# Editing a minibinder against ARL2-binding protein

The target is ADP-ribosylation factor-like protein 2-binding protein, from Polyphaga, in a sequence that may cover just one domain. The site is mostly helical, mixing hydrophobic side chains with many acidic ones.

Target sequence: MCKNQSVINCDIVIGYIEEIIMDTTFVEILTSFMEKYWKHFDSDEENKLIYSDIFYSYQETIEKYIEKKLMEKIDNFSMKNFEEELIERRTELDGEIFEILATFSDFLEFKEMFLDYKRMKEGSSIDFSEDLLVKKCAPDTVQ

The starting binder has 71 residues and faces the site mainly with its first and third helices.

Starting sequence: RRTRREYRLAVISYLFKFQQTDDEDELEEVLDKIEALIEAAKDDKKMRKFIEKQYKTLKKKLEKRKKKKKN

Predicted complex (target, then binder):
């Protein structure tokens, strides 16, 4: 159990974030952003010059939207303070909210999100049926 | 088994496809694919709920569009 008031507020903030990311308006904003930039990401290029600009734009569009919605519910809310508190609790937090929030502050997590999206747009993740061609030809004889 | 990020990104991709076309058959096809994601996520209650919310929103948009075309 958390011992101070800021930790209790952290759980409340996480609950509000869950509501925000469930909302179709948020999903539409994220979709527009992802569609605008996903082609720029390459797994073979460690440090493309444009990555910093896209990452900054991501923070200014997506993270700021979340922060705005949280400020409507929580007086004097600070996204920076909240994220600093989450770092201290990293091993206690499992799941979706931590993963999403990490994309705002950890460039490697941000890049991996876009690379995952790129692989999906190019047909890799959604069309697993092509990855399973061997299984289709011999479903019971795989050894 | 897909991660939650994979489900979210799949939903994002389908939402974009839904936005790119006015063809009712293609829109229905997108909704069918989102519905399949709901079934695939059956063991993850929170992710299923997220996908269902998106499905319902898009289905409502399609029904509204169908109503306008009949007039």
């Amino acid at each position: 159990m958390c011992k101070n008031q800021s930790v209790i507020n952290c759980d409340i903030v996480i609950g509000y974030i869950e509501e925000i990311i469930m909302d179709t308006t948020f999903v539409e904003i994220l979709t527009s952003f992802m569609e605008k930039y996903w082609k720029h990401f390459d797994s073979d290029e460690e440090n493309k010059l444009i990555y910093s600009d896209i990452f900054y734009s991501y923070q200014e569009t997506i993270e700021k939207y979340i922060e705005k919605k949280l400020m409507e519910k929580i007086d004097n809310f600070s996204m920076k303070n909240f994220e600093e508190e989450l770092i201290e609790r990293r091993t206690e937090l499992d799941g979706e909210i931590f993963e999403i929030l990490a994309t705002f502050s950890d460039f490697l997590e941000f890049k991996e999100m876009f690379l995952d999206y790129k692989r999906m747009k190019e047909g890799s993740s959604i069309d697993f049926s092509e990855d399973l061609l061997v299984k289709k030809c011999a479903p019971d004889t795989v050894q | 088994r897909r991660t939650r990020r994979e489900y979210r990104l799949a939903v994002i991709s389908y939402l974009f496809k839904f936005q790119q076309t006015d063809d009712e058959d293609e829109l229905e096809e997108v909704l069918d694919k989102i519905e399949a994601l709901i079934e695939a996520a059956k063991d993850d209650k929170k992710m299923r709920k997220f996908i269902e919310k998106q499905y319902k929103t898009l289905k409502k948009k399609l029904e509204k569009r169908k109503k306008k075309k009949k007039n």

Every structure and binding effect here comes from computation, not laboratory measurement. Each design edits the best design so far, initially this starting binder, and its edits carry forward only if it improves on that design.

1. Q: What's the predicted binding outcome of F50A? A: A large reduction. In the binder's third helix, F50 rests against the target's M22 and V27. Alanine leaves only a methyl group, and the binder no longer has a reliable placement. The ring probably fills a hydrophobic space that alanine leaves empty.

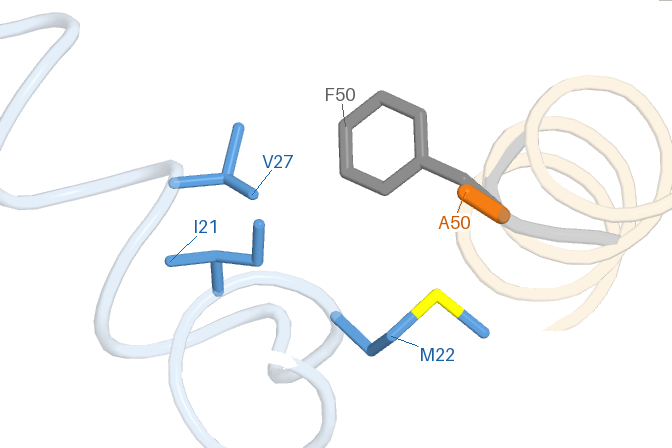
F50A overlaid on the earlier pose near target I21, M22 and V27, with the old side chain gray, the new one orange and target residues blue. These views use one predicted model apiece and draw its polar contacts as dashes; only those that persist from model to model count as bonds in the text.

2. Q: Is predicted binding preserved, improved or reduced following K46T? A: Preserved. The binder's K46, also in the third helix, forms a salt bridge with target E18, while threonine makes no lasting contact. The bridge seems to contribute little, as is common when water competes for both charges. With no gain, K46 stays.

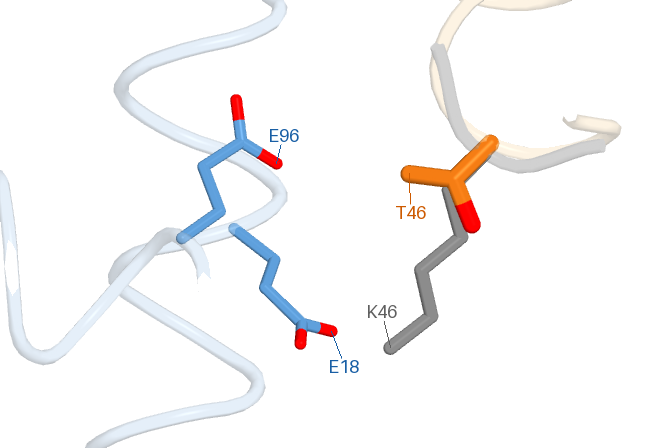
K46T with target E18 and E96.

3. Q: Does L9W leave the binder's predicted binding better or worse than the best design so far? A: Much worse. The binder's L9 sits in the first helix against target D116, Y117 and M120. With tryptophan, the complex has no convincing arrangement. Its double ring may be too bulky for this space.

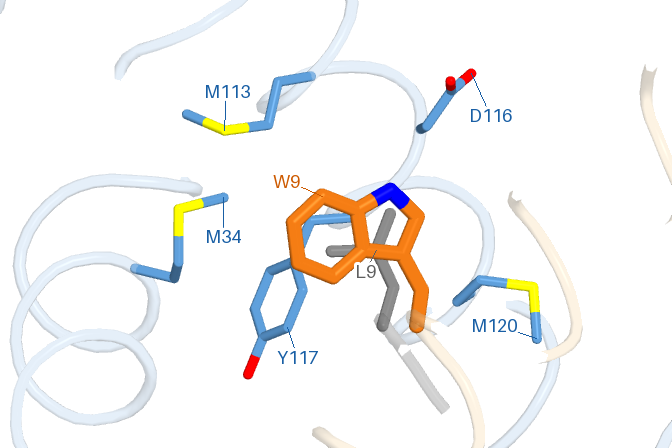
L9W with target M34, M113, D116, Y117 and M120.

4. Q: What's the modelled binding outcome of A10L/F16V/K53R? A: A large reduction. In the binder's first helix, position 10 still only grazes target M120, and position 16 still meets target E35. In the third, R53 keeps lysine's contact with target M22 and adds a salt bridge to E19. However, the binder shifts, and its R2, R4 and R5 lose packing against target F128, E96 and M113, respectively. Those losses may outweigh the new bridge, though no single edit can be blamed.

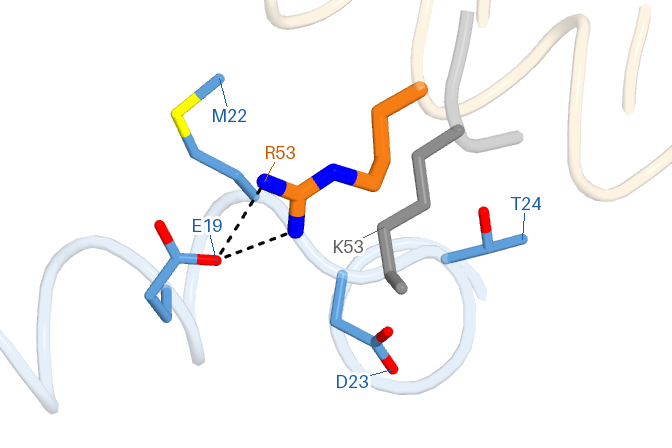
K53R with target E19, M22, D23 and T24.

5. Q: Is binding predicted to be preserved, improved or reduced following E6Y/Q19Y/M47Y? A: Greatly reduced. These binder positions lie at the margins: E6 has no stable contact, Q19 brushes target E28 and T31, and M47 brushes target E96. With tyrosine at all three, the binder's position becomes uncertain. Crowding is possible, but such faint original contacts explain little.

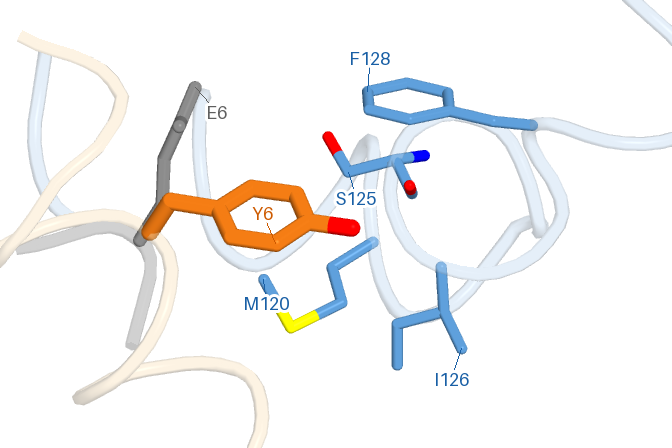
E6Y overlaid on the earlier pose, with target M120, S125, I126 and F128.

6. Q: Should we expect better or worse binding from F50M? A: Much worse. Methionine keeps the contact with target M22 but trades V27 for E96. Binder F16 gains packing on target T31, while binder R4 loses its salt bridge to E96, L15 its packing on E28, and Q54 its hydrogen bond to T24. A flexible chain apparently cannot seat the binder as the flat ring does.

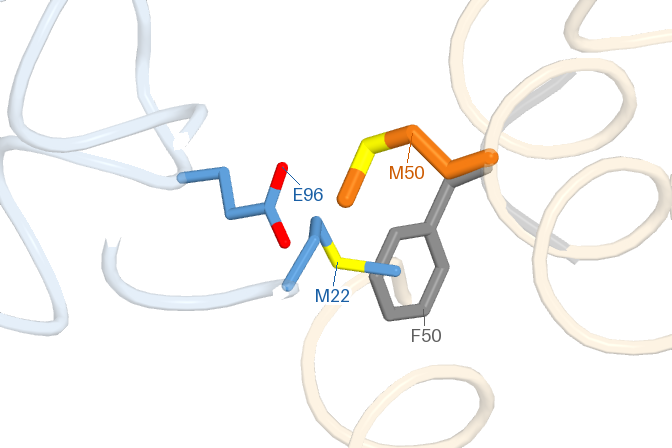
F50M with target M22 and E96, the old binder overlaid on the new pose.

7. Q: What's the computed binding outcome of R8A/L15E/F16Y? A: A large reduction. In the binder's first helix, R8 lies against target I21 and pairs with E96, L15 covers target V27, E28 and T31, and F16 meets target E35. The edited binder finds no dependable pose. Removing a positive charge and adding a negative one beside target E28 could both hurt, but their effects cannot be separated from each other or from F16Y.

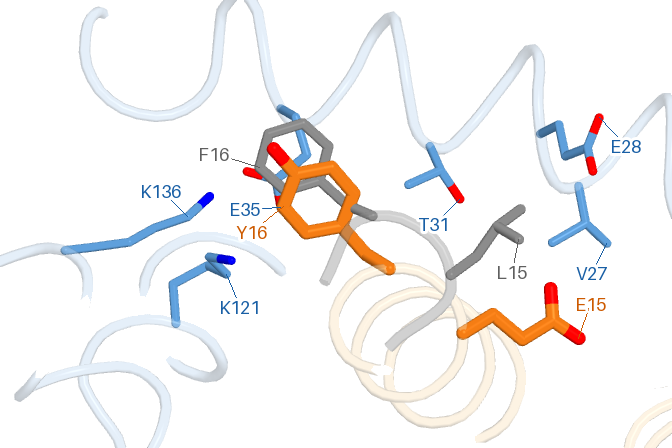
F16Y and L15E with target V27, E28, T31, E35, K121 and K136.

8. Q: Is modelled binding preserved, improved or reduced following Y14F/M47I/F50L? A: Greatly reduced. Binder Y14 and M47 only skim target I126 and E96, respectively, whereas F50 sits firmly on target M22 and V27. All three replacements are hydrophobic, yet no clear binding arrangement emerges. Losing the ring at 50 is a plausible cause given the earlier single edits, though the other changes may contribute.

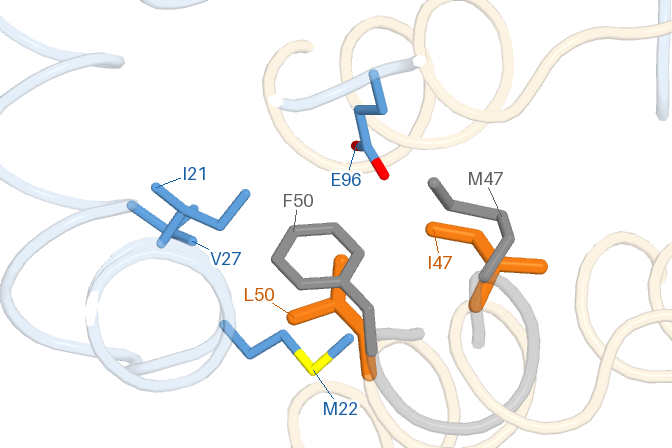
F50L and M47I with target I21, M22, V27 and E96.

9. Q: Does Q54E make predicted binding better or worse? A: Much worse. From the binder's third helix, Q54 hydrogen bonds to target T24 and the backbone of M22. Glutamate has nearly the same shape, but leaves the binder without a reliable placement. It lacks the amide's hydrogen bond donor and brings negative charge to an acidic surface, either of which could explain the loss.

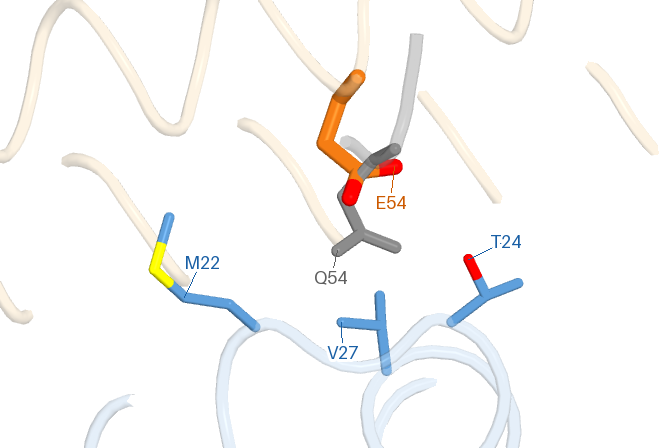
Q54E with target M22, T24 and V27.

10. Q: What's the expected binding outcome of R5V/A10K/F50I? A: A large reduction. In the first helix, binder R5 lies against target E99 and M113 and forms salt bridges with E99, E109 and D116, which valine cannot make. Binder A10 only grazes target M120, and F50I removes the ring from target M22 and V27. The resulting pose is uncertain, perhaps because both helices lose an anchor at once.

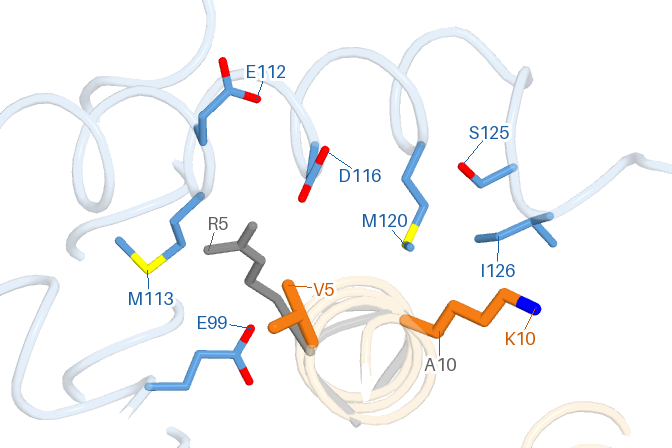
R5V and A10K overlaid on the earlier pose, with target E99, E112, M113, D116, M120, S125 and I126.

11. Q: Is computed binding preserved, improved or reduced following K46L? A: Reduced. Leucine gives up the salt bridge to target E18 and settles against target M22 and E96. Threonine lost the same bridge harmlessly, so the new packing is the likelier problem. A greasy side chain may shield E96 from water without offering its charge a partner.

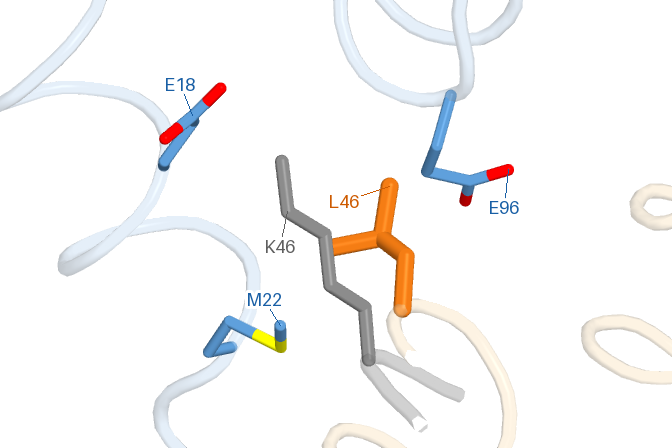
K46L with target E18, M22 and E96.

12. Q: Is the binder predicted to bind better or worse with L9D? A: Much worse. Where leucine lay against target D116, Y117 and M120, aspartate yields no convincing pose. It probably offers too little hydrophobic surface while repelling D116.

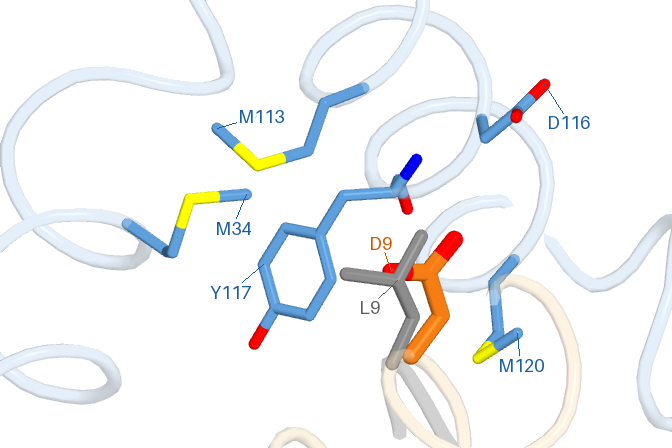
L9D overlaid on the earlier pose, with target M34, M113, D116, Y117 and M120.

13. Q: What's the predicted binding outcome of Q54R? A: A large reduction. Arginine replaces the glutamine that hydrogen bonds to target T24 and the M22 backbone, and the binder's placement becomes unreliable. Since both charges fare badly here, the position seems to need a neutral amide with glutamine's reach.

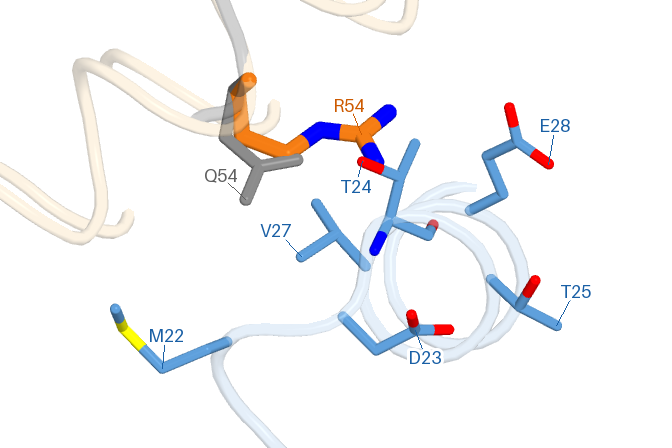
Q54R overlaid on the earlier pose, with target M22, D23, T24, T25, V27 and E28.

14. Q: Is expected binding preserved, improved or reduced following R5K/R8K/S13N? A: Greatly reduced. Binder K5 pairs with target E112 and D116, but loses arginine's bridges to E99 and E109 and its packing on E99 and M113. Binder K8 holds neither target I21 nor E96. Binder N13 now leans on target M120, which serine only brushed, and binder K53 gains target D23. Charge is unchanged, so arginine's broad, flat tip may be what matters, although S13N is not tested separately.

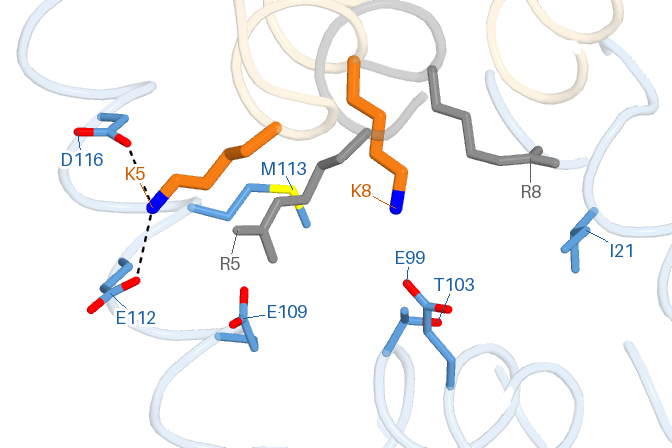
R5K and R8K with target I21, E99, T103, E109, E112, M113 and D116.

15. Q: Does L9F leave modelled binding better or worse? A: Better. Phenylalanine keeps leucine's contacts with target D116, Y117 and M120 and also reaches M34 and M113, although binder R5 loses its bridge to target E109. A single ring seems to fill this largely hydrophobic pocket more fully than leucine, without tryptophan's bulk or aspartate's charge. L9F carries forward into the new best design so far.

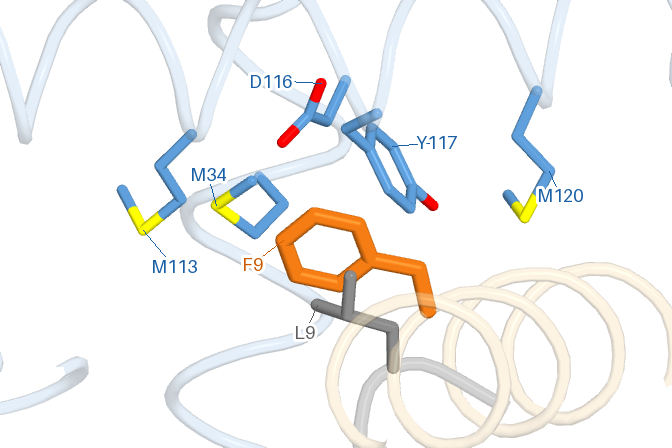
L9F with target M34, M113, D116, Y117 and M120.

16. Q: What's the computed binding outcome of R1D/F16H/M47K? A: A large reduction from the L9F design. Binder position 1, in the opening loop, has no lasting contact either way. Binder F16 covers target T31 and E35 in that design, while histidine keeps only E35. Binder K47 loses methionine's faint touch on target E96, and binder R4 loses its salt bridge to that residue. The lost packing and bridge may both matter, but the responsible edit is unclear.

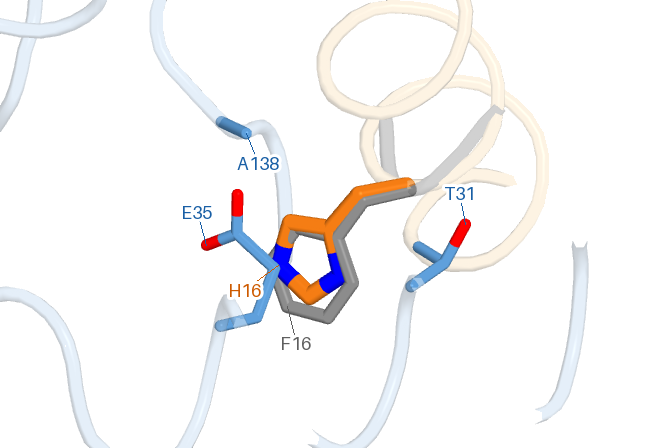
F16H with target T31, E35 and A138, the old binder overlaid on the new pose.

17. Q: Is predicted binding preserved, improved or reduced following I12V/K53I/T57Y? A: Improved over the L9F design. In the binder's first helix, V12 keeps target T31 and Y117 but lets go of L30. In the third, I53 retains target M22, a natural partner for a hydrophobic side chain. Binder Y57 keeps threonine's packing on target T24 and extends to E28, both packing and hydrogen bonding there. Elsewhere, binder K33 gains a salt bridge to target D127, and binder Q54 loses its hydrogen bond to T24. Tyrosine's reach may help, but the credit belongs to the set, and all three edits are kept.

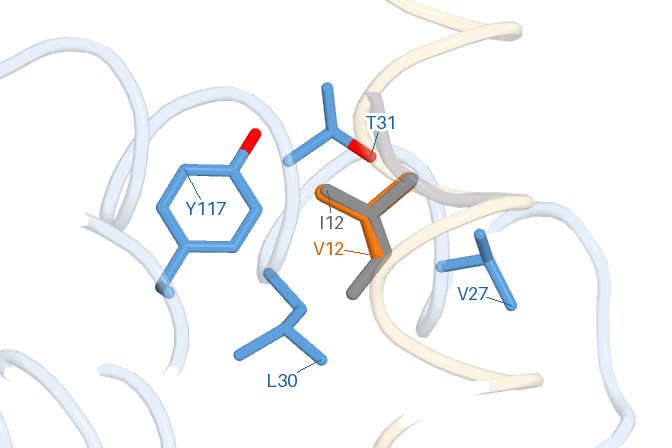
I12V with target V27, L30, T31 and Y117.

The best design overall carries L9F/I12V/K53I/T57Y. It is predicted to bind better than the starting binder, with a confidently modelled interface.

Final sequence: RRTRREYRFAVVSYLFKFQQTDDEDELEEVLDKIEALIEAAKDDKKMRKFIEIQYKYLKKKLEKRKKKKKN

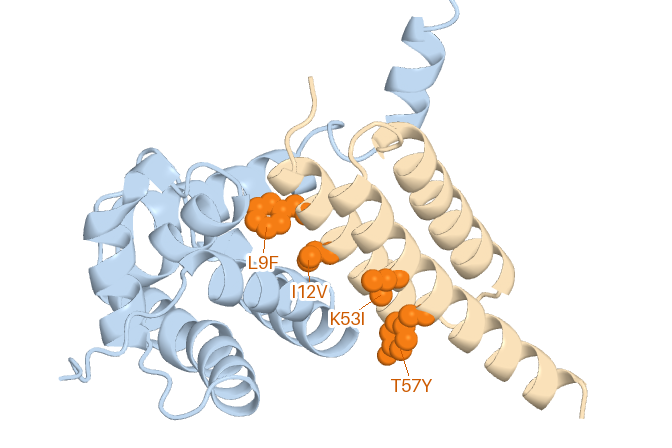
The final complex, with the target pale blue, the binder pale orange and the side chains that differ from the start as orange spheres.

For this target, the predictions favor a phenylalanine anchor on each main binder helix: F9 among target M34, M113, D116, Y117 and M120, and F50 against target M22 and V27. They also favor glutamine at binder position 54, hydrogen bonding to the target's M22 backbone. Single edits support all three choices.

Combined edits give weaker evidence for keeping binder R5 against target E99 and D116, R8 against target E96, and hydrophobic L15 and F16 along the target's V27 to E35 stretch. Binder V12, I53 and Y57 are favored as a group, while the salt bridge from binder K46 looks dispensable.

The predictions argue against tryptophan or aspartate at binder position 9, giving up the ring at 50, either charge at 54, and leucine at 46. Throughout, they favor side chains that fit the local shape, since matching charge or hydrophobicity alone is often not enough.